The starting design is a 118-residue nanobody modelled against a nuclear transport factor 2 family protein from Sphingobacteriaceae. Its CDR3 loop lies against a hydrophobic patch, while CDR2 meets the target's lysine-rich tail.

Target: MKSNREIIIAFNTAFDNSNSYDIAKFIADHFEWHLLGDSVIKGKENVLQFFADHPDMRVITVTKDHIIVDGDSASVAGEVQCTDKTGQIYDMYYCDVYELANGLITKMISYTVNKKK

Starting design: QVQLQESGGGLVQPGGSLRLSCIASGRTIDDYSMGWFRQVPGKERTFVSGIDWDGADTYYVNSVKGRFTISRDRAKNTVYLQMNSLKPEDTAVYYCAAVRNRFLLYYWGQGTQVTVSS

Backbone model:
Amino acid sequence: MKSNREIIIAFNTAFDNSNSYDIAKFIADHFEWHLLGDSVIKGKENVLQFFADHPDMRVITVTKDHIIVDGDSASVAGEVQCTDKTGQIYDMYYCDVYELANGLITKMISYTVNKKK
Amino acid sequence: QVQLQESGGGLVQPGGSLRLSCIASGRTIDDYSMGWFRQVPGKERTFVSGIDWDGADTYYVNSVKGRFTISRDRAKNTVYLQMNSLKPEDTAVYYCAAVRNRFLLYYWGQGTQVTVSS
Repeated sequence: MKSNREIIIAFNTAFDNSNSYDIAKFIADHFEWHLLGDSVIKGKENVLQFFADHPDMRVITVTKDHIIVDGDSASVAGEVQCTDKTGQIYDMYYCDVYELANGLITKMISYTVNKKK
Repeated sequence: QVQLQESGGGLVQPGGSLRLSCIASGRTIDDYSMGWFRQVPGKERTFVSGIDWDGADTYYVNSVKGRFTISRDRAKNTVYLQMNSLKPEDTAVYYCAAVRNRFLLYYWGQGTQVTVSS
């Protein structure tokens, strides 16, 4: 049986690698992904469809500078560099906030801040 | 949510010029990386040009380098694509795009038609 901390770490690895099979194992059917300030993707099927629709997106580097887990709530914060087939490089700070229930992630709220150059 | 509306398309002869505009509403473009994509019927939408959220870097597909210039006006909440020396192969629907999230979920305009023919 995995702790909520182990679940968050494993989910982040799957998410960073766009591993839809492993992502699906950790999220509830009614999972909500909130891209704060942009959009909300509701439901496991729609979230997995997102990854199927964006096959060229990839993480170049990522750090997990802060991992905080308290009961059924968690957050992971760090820095990320990503790209897609446009060749543009995106440098950002991030913070993801999670809610869990019964060993599954029910909600992820993603905060993104552009890095100054 | 940011909403995008393109304008400035039309019919032009080879060698001519057009300036596309993309007016953003609902949100300012201050935190968005912006770009132009184009689509020919029956094919996928392809990248043309991009500009970083802070304006520090611009990007161009090789086929348009030296001919197209992306720019933006923060005061008017608008991104431009100046298209010079137009060729028949530049004929497409041009879409404005915006992104501010690390998952690269783009927001798109409705598109504007550019036709280059004699």

Numbering is sequential along each chain, not an antibody scheme, and mutations are always in the binder. Every structure and binding outcome here comes from computation, not measurement.

Binder Gly50 and Asp54, in CDR2, graze target Gln88 and Lys117 respectively. Is binding preserved, improved, or reduced following Gly50His and Asp54Trp?

Prediction: Greatly reduced from the starting design, which remains the current lead. No reliable pose emerges; perhaps one or both larger side chains lack room.

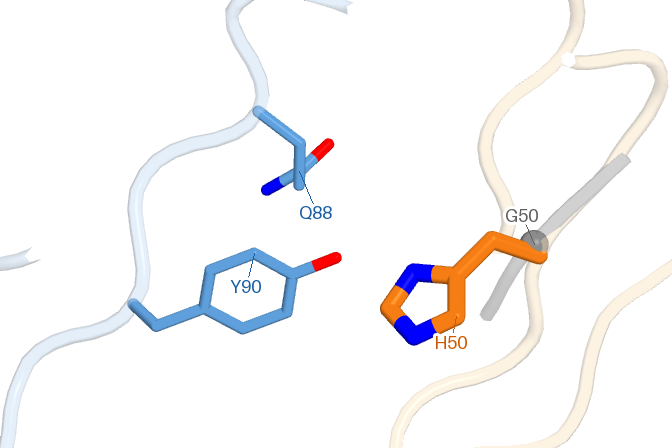
Gly50His near target Gln88 and Tyr90, with the old residue gray, the new orange and the target blue. Here and below, any dashes link polar atoms that lie close in one sampled model; some don't hold up in repeat predictions, and the text doesn't count them.

In CDR3, Leu104 rests against target Met57, Cys82 and Tyr90, and Leu105 against target Leu35 and Phe50. What happens when the binder carries Leu104Ser and Leu105Pro?

Prediction: Binding probably deteriorates sharply. The binder cannot be placed confidently, plausibly because hydrophobic packing goes unreplaced.

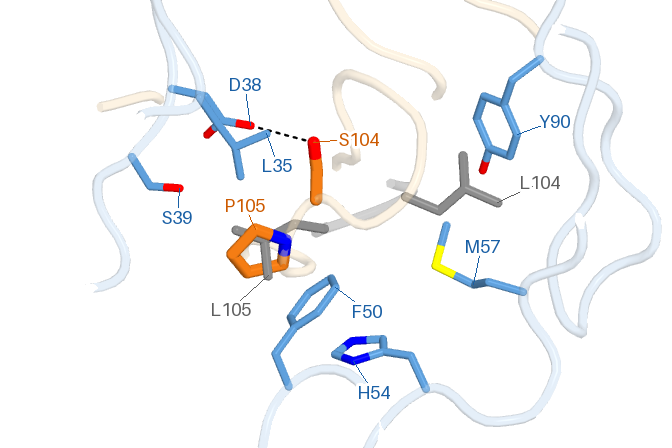
Leu104Ser and Leu105Pro near target Leu35, Phe50, Met57 and Tyr90.

CDR1's Ser33 touches target Tyr90, and CDR2's Tyr59 touches target Gln88. Does Ser33His with Tyr59Arg help or hurt?

Prediction: Helps, and this design becomes the current lead. His33 keeps the Tyr90 contact and hydrogen-bonds to target Asn114; Arg59 keeps Gln88 and bonds to the target's Thr86 backbone. Either addition could explain the gain.

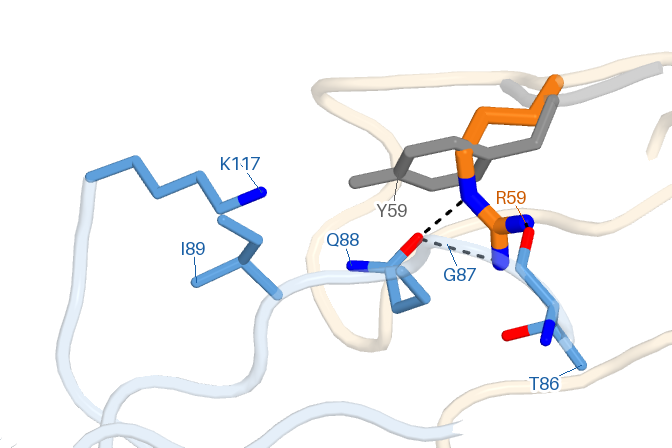
Tyr59Arg near target Thr86, Gly87 and Gln88.

CDR2's Asp57 skims target Lys117, while Leu105 covers target Leu35 and Phe50. Is binding preserved, improved, or reduced following Asp57Glu and Leu105Arg?

Prediction: Greatly reduced. Glu57 forms a salt bridge with Lys117 and Arg105 hydrogen-bonds to target Ser39, but the leucine's packing and CDR1's bonds to target Asn114 vanish, likely outweighing those gains.

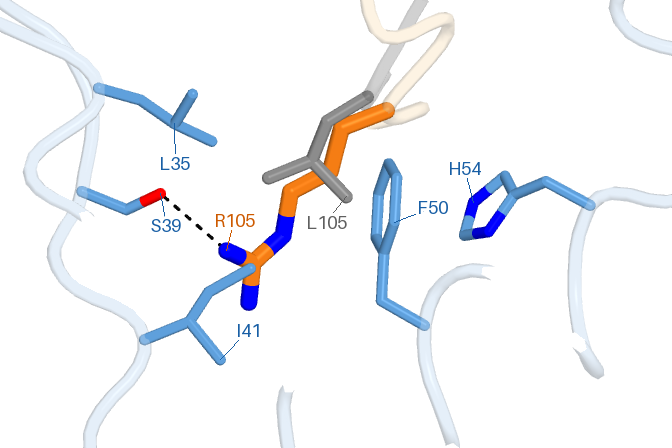
Leu105Arg near target Leu35, Ser39 and Phe50.

What happens with Arg59Leu and Leu105Phe, which replace residues touching target Thr86 and Gln88, and target Leu35 and Phe50, respectively?

Prediction: Binding probably stays level, and the current lead stands. Leu59 keeps Gln88 but loses the backbone bond; Phe105 retains the hydrophobic contacts and adds target His54. The effects may cancel, or both be small.

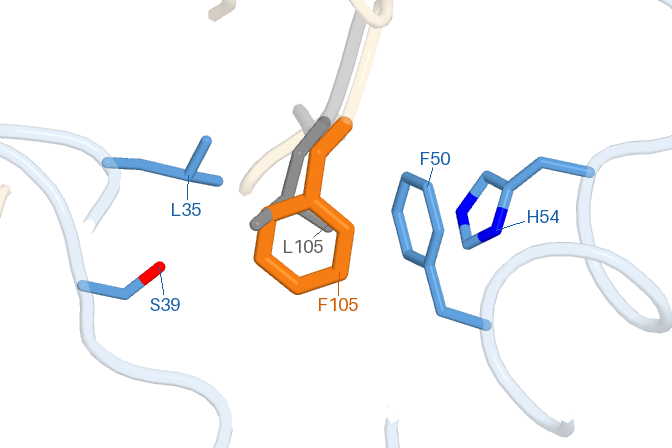
Leu105Phe near target Leu35, Phe50 and His54.

Arg59 bonds to target Thr86, and Leu104 nestles among target Met57, Cys82 and Tyr90. Does Arg59Tyr with Leu104Ala help or hurt?

Prediction: Hurts badly, leaving no dependable pose. The starting design accommodates Tyr59, so the likelier cause is alanine leaving the leucine's site unfilled.

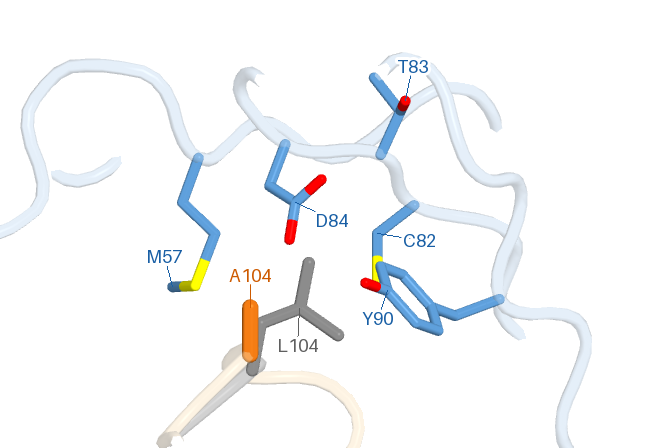
Leu104Ala near target Met57, Cys82 and Tyr90.

CDR1's Asp31 bonds through its backbone to target Asn114, and Asp57 grazes target Lys117. Is binding preserved, improved, or reduced following Asp31Trp and Asp57Glu?

Prediction: Reduced. Trp31 keeps the backbone bond and Glu57 gains a salt bridge to Lys117, so the contacts do not explain the decline.

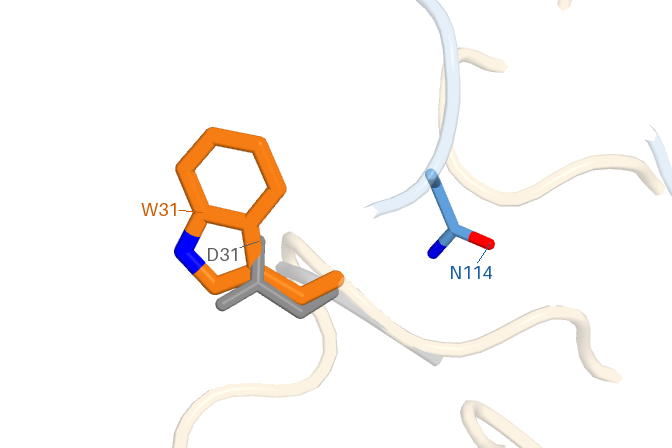
Asp31Trp near target Asn114.

CDR3's Arg100 lightly brushes the target around Asp38, and Arg59 holds target Thr86 and Gln88. What happens when the binder carries Arg59Tyr and Arg100Glu?

Prediction: Binding probably deteriorates severely. No trustworthy complex forms in the model; repulsion between Glu100 and target Asp38 is one possible reason.

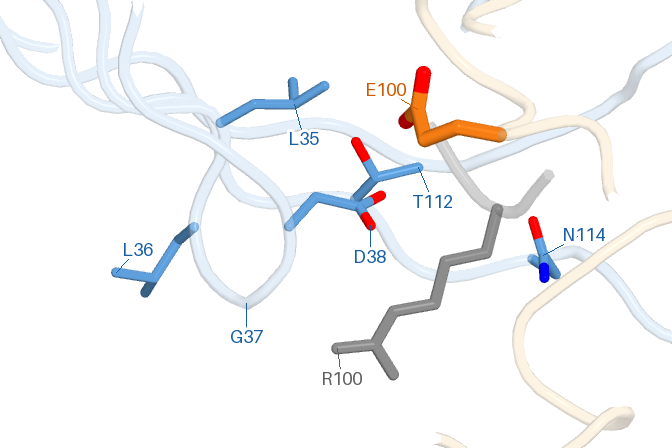
Arg100Glu near target Leu36, Gly37 and Asp38.

CDR3's Phe103 sits among target Phe15, Trp33, Leu35 and Phe50, while Arg100 skims target Asp38. Does Arg100Met with Phe103His help or hurt?

Prediction: Hurts greatly, and the binder's placement becomes uncertain. Smaller, more polar histidine may suit this aromatic pocket poorly, though losing arginine could also matter.

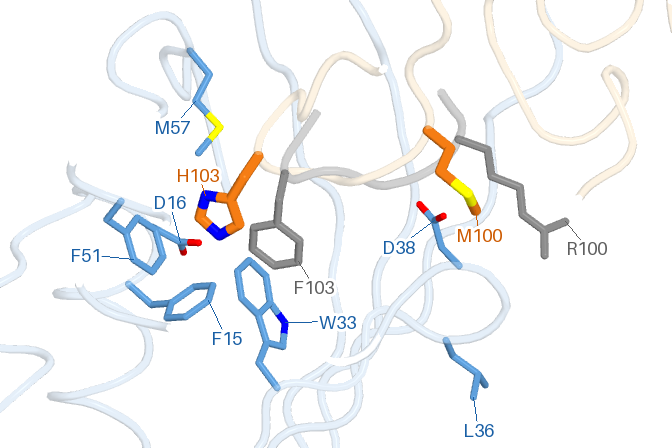
Phe103His and Arg100Met near target Phe15, Trp33 and Asp38.

CDR2's Asp52 hydrogen-bonds to target Gln88 and pairs with target Lys117, which Asp54 grazes. Is binding preserved, improved, or reduced following Asp52Gly and Asp54Asn?

Prediction: Greatly reduced. Neither replacement keeps a stable contact, suggesting that negative charge here helps hold the positive tail.

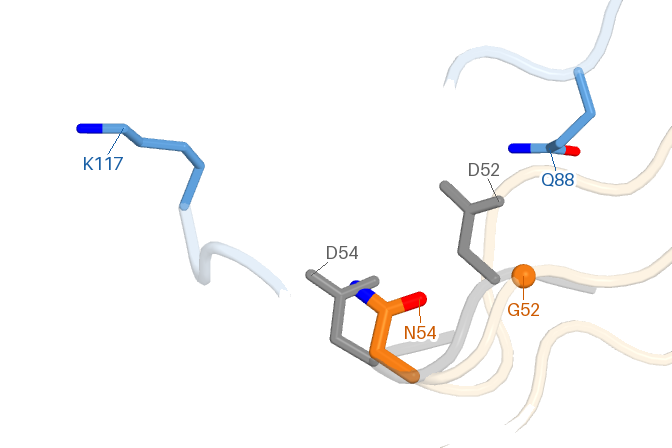
Asp52Gly and Asp54Asn near target Gln88 and Lys117.

In CDR3, Leu105 meets target Leu35 and Phe50, and Tyr106 hydrogen-bonds to target Asp84 and Tyr90. What happens with Leu105Arg and Tyr106Ala?

Prediction: Binding probably deteriorates steeply. No credible pose remains, perhaps because hydrophobic packing and tyrosine's hydrogen bonds are removed together.

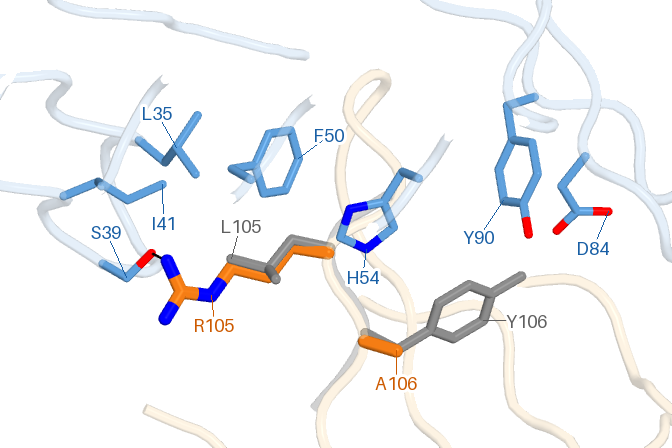
Leu105Arg and Tyr106Ala near target Leu35, Phe50, Asp84 and Tyr90.

CDR3's Arg102 forms salt bridges with target Asp16 and Asp96, while Leu104 covers target Met57, Cys82 and Tyr90. Does Arg102Pro with Leu104Gly help or hurt?

Prediction: Helps, and both mutations enter the current lead. The loop rearranges: Pro102 takes over those leucine contacts and adds target Met92, while Gly104 lies loosely by target Leu35 and Asp38. Leucine seems dispensable once another nonpolar residue fills its site, and flexible glycine may permit the shift.

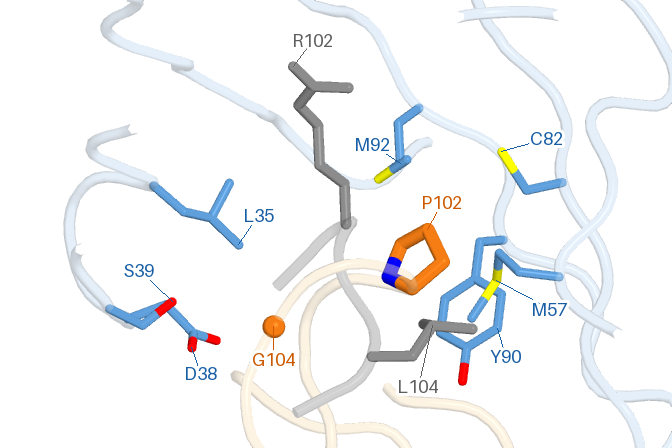
Arg102Pro and Leu104Gly near target Asp38, Met57, Cys82 and Tyr90, with the old binder overlaid on the new pose.

Asp52 engages target Gln88 and Lys117, and Arg59 spans target Thr86 to Gln88. Is binding preserved, improved, or reduced following Asp52Asn and Arg59Tyr?

Prediction: Preserved, leaving the current lead unchanged. Both replacements hydrogen-bond to the target's Ile89 backbone, possibly offsetting the lost salt bridge and hydrogen bonds.

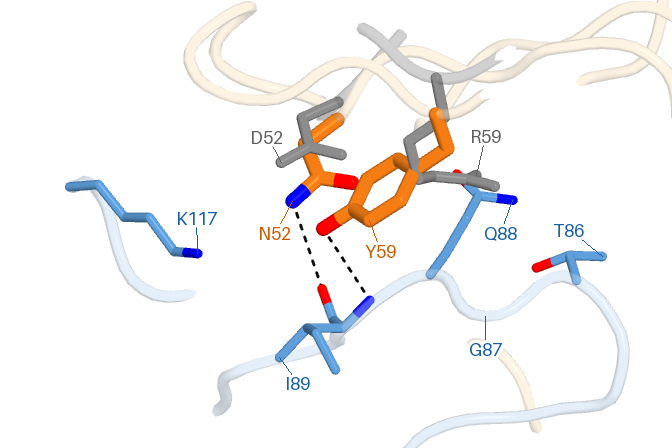
Arg59Tyr and Asp52Asn near target Gln88, Ile89 and Lys117.

In CDR3, Gly104 and Tyr107 both skim target Asp38. What happens when the binder carries Gly104Glu and Tyr107His?

Prediction: Binding probably deteriorates. His107 hydrogen-bonds to Asp38, but Glu104 presses against target Leu35 and that same aspartate, where like charges likely repel.

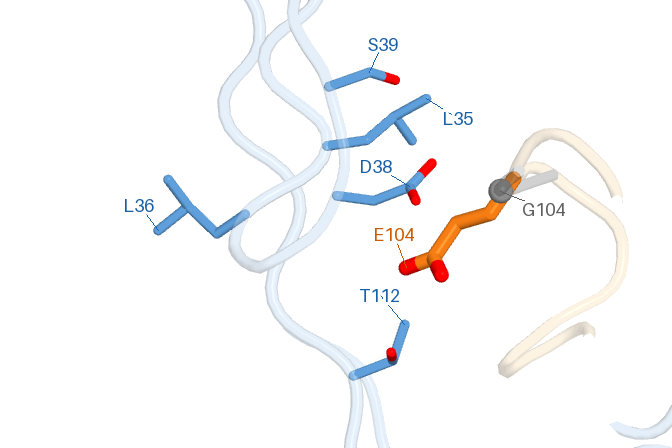
Gly104Glu near target Leu35 and Asp38.

Arg100 lightly touches target Asp38, Tyr90 and Thr112, and Gly104 grazes target Leu35 and Asp38. Does Arg100Gly with Gly104Phe help or hurt?

Prediction: Hurts badly. Gly100 only brushes Tyr90, Phe104 scarcely reaches target His54, and CDR2 loses contacts with target Lys117. An altered loop shape may be responsible.

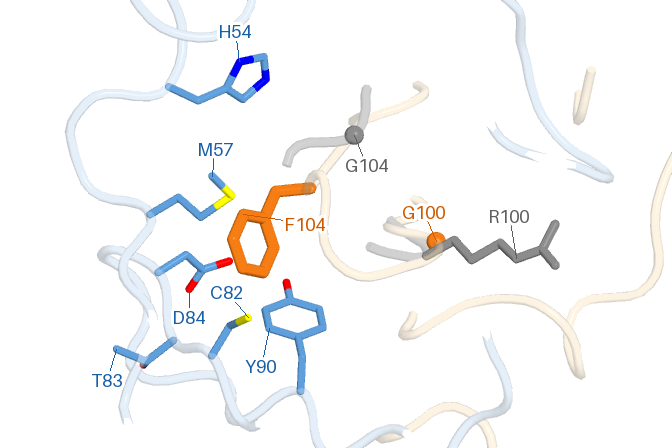
Gly104Phe and Arg100Gly near target His54, Met57 and Tyr90, with the old binder overlaid on the new pose.

Phe103 lies against target Phe15, Trp33, Phe50 and Met57, with Gly104 beside target Leu35. Is binding preserved, improved, or reduced following Phe103Lys and Gly104Arg?

Prediction: Greatly reduced. Arg104 rests on Leu35, and Lys103 touches Phe15 and bonds to its backbone but loses the rest of the pocket. A charged chain probably substitutes poorly for a ring here.

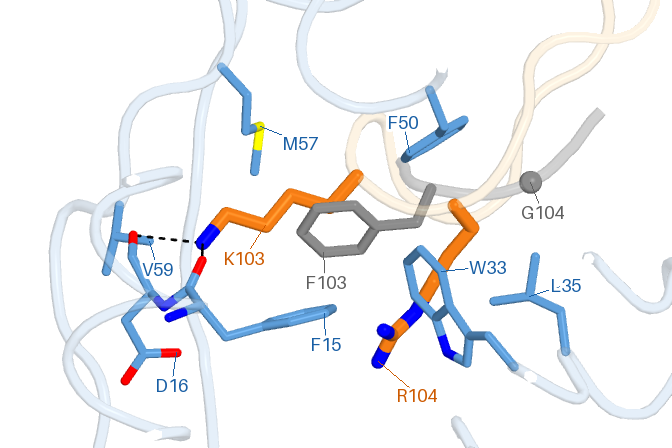
Phe103Lys and Gly104Arg near target Phe15, Trp33, Leu35 and Phe50.

Phe103 fills that aromatic pocket, while Leu105 now touches target Ser39 and bonds through its backbone to target Asp38. What happens with Phe103Tyr and Leu105Arg?

Prediction: Binding probably improves, making this design the current lead. Tyr103 keeps the pocket contacts and Arg105 the backbone bond, so no new contact explains the gain. Arginine may be tolerated now because position 105 no longer covers target Leu35 and Phe50.

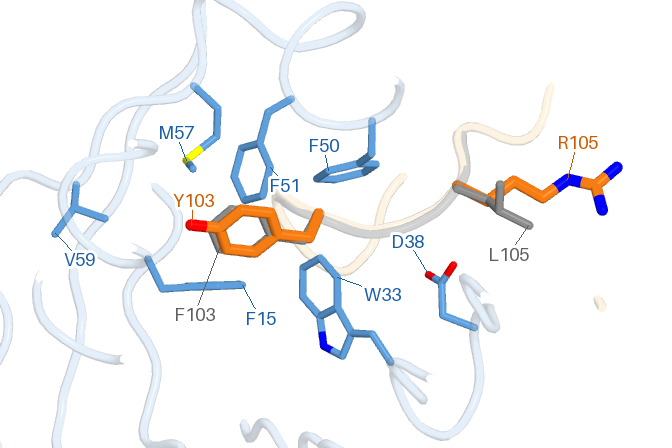
Phe103Tyr and Leu105Arg near target Phe15, Trp33, Asp38 and Phe50.

Arg59 hydrogen-bonds to target Thr86 and Gln88, and Tyr103 contacts target Phe15, Trp33, Phe50 and Met57. Does Arg59Leu with Tyr103Phe help or hurt?

Prediction: Hurts greatly. Leu59 hardly reaches the target, and Phe103 loses Phe15. Either could contribute; Arg59Leu also appears in an earlier, level design, so its cost may depend on context.

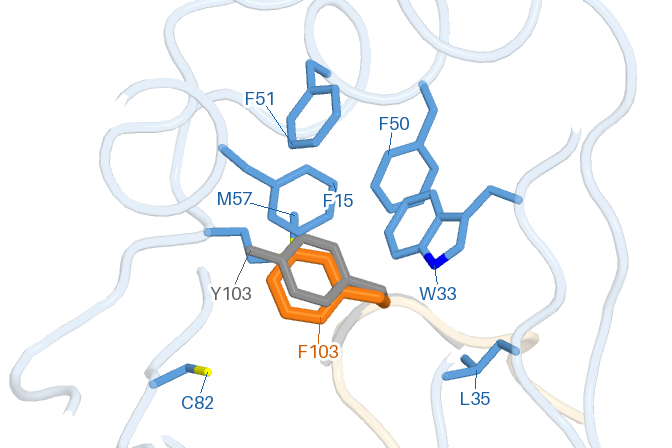
Tyr103Phe near target Phe15, Trp33, Phe50 and Met57.

The best design overall carries Ser33His, Tyr59Arg, Arg102Pro, Phe103Tyr, Leu104Gly and Leu105Arg. It has a confidently modelled interface and is predicted to bind far better than the start.

Final design: QVQLQESGGGLVQPGGSLRLSCIASGRTIDDYHMGWFRQVPGKERTFVSGIDWDGADTRYVNSVKGRFTISRDRAKNTVYLQMNSLKPEDTAVYYCAAVRNPYGRYYWGQGTQVTVSS

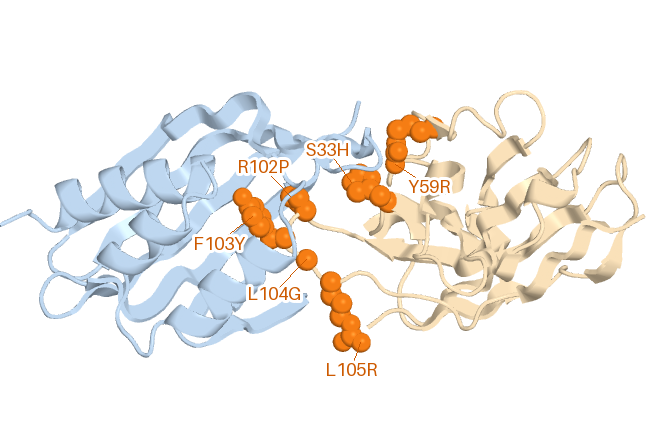
The final complex, with the target pale blue, the binder pale orange and mutated side chains as orange spheres.

The predictions favor filling both of the target's hydrophobic sites. Binder position 103 suits phenylalanine or tyrosine against target Phe15, Trp33 and Phe50. Target Met57, Cys82 and Tyr90 want a nonpolar partner, either Leu104 or, in the better designs, Pro102 accompanied by Gly104. Position 105 favors a hydrophobic side chain while it faces target Leu35 and Phe50, but accepts arginine after the loop shifts.

Around this core, the favored contacts are polar: binder His33 and Arg59 at target Gln88, binder Tyr106 at target Asp84, and CDR2 aspartates at target Lys117. Because the mutations come in pairs, individual roles remain inferences. The predictions disfavor histidine or lysine in the aromatic pocket, glutamate near target Asp38, added bulk at binder positions 50 and 54 together, and removing CDR2's negative charge without compensating contacts.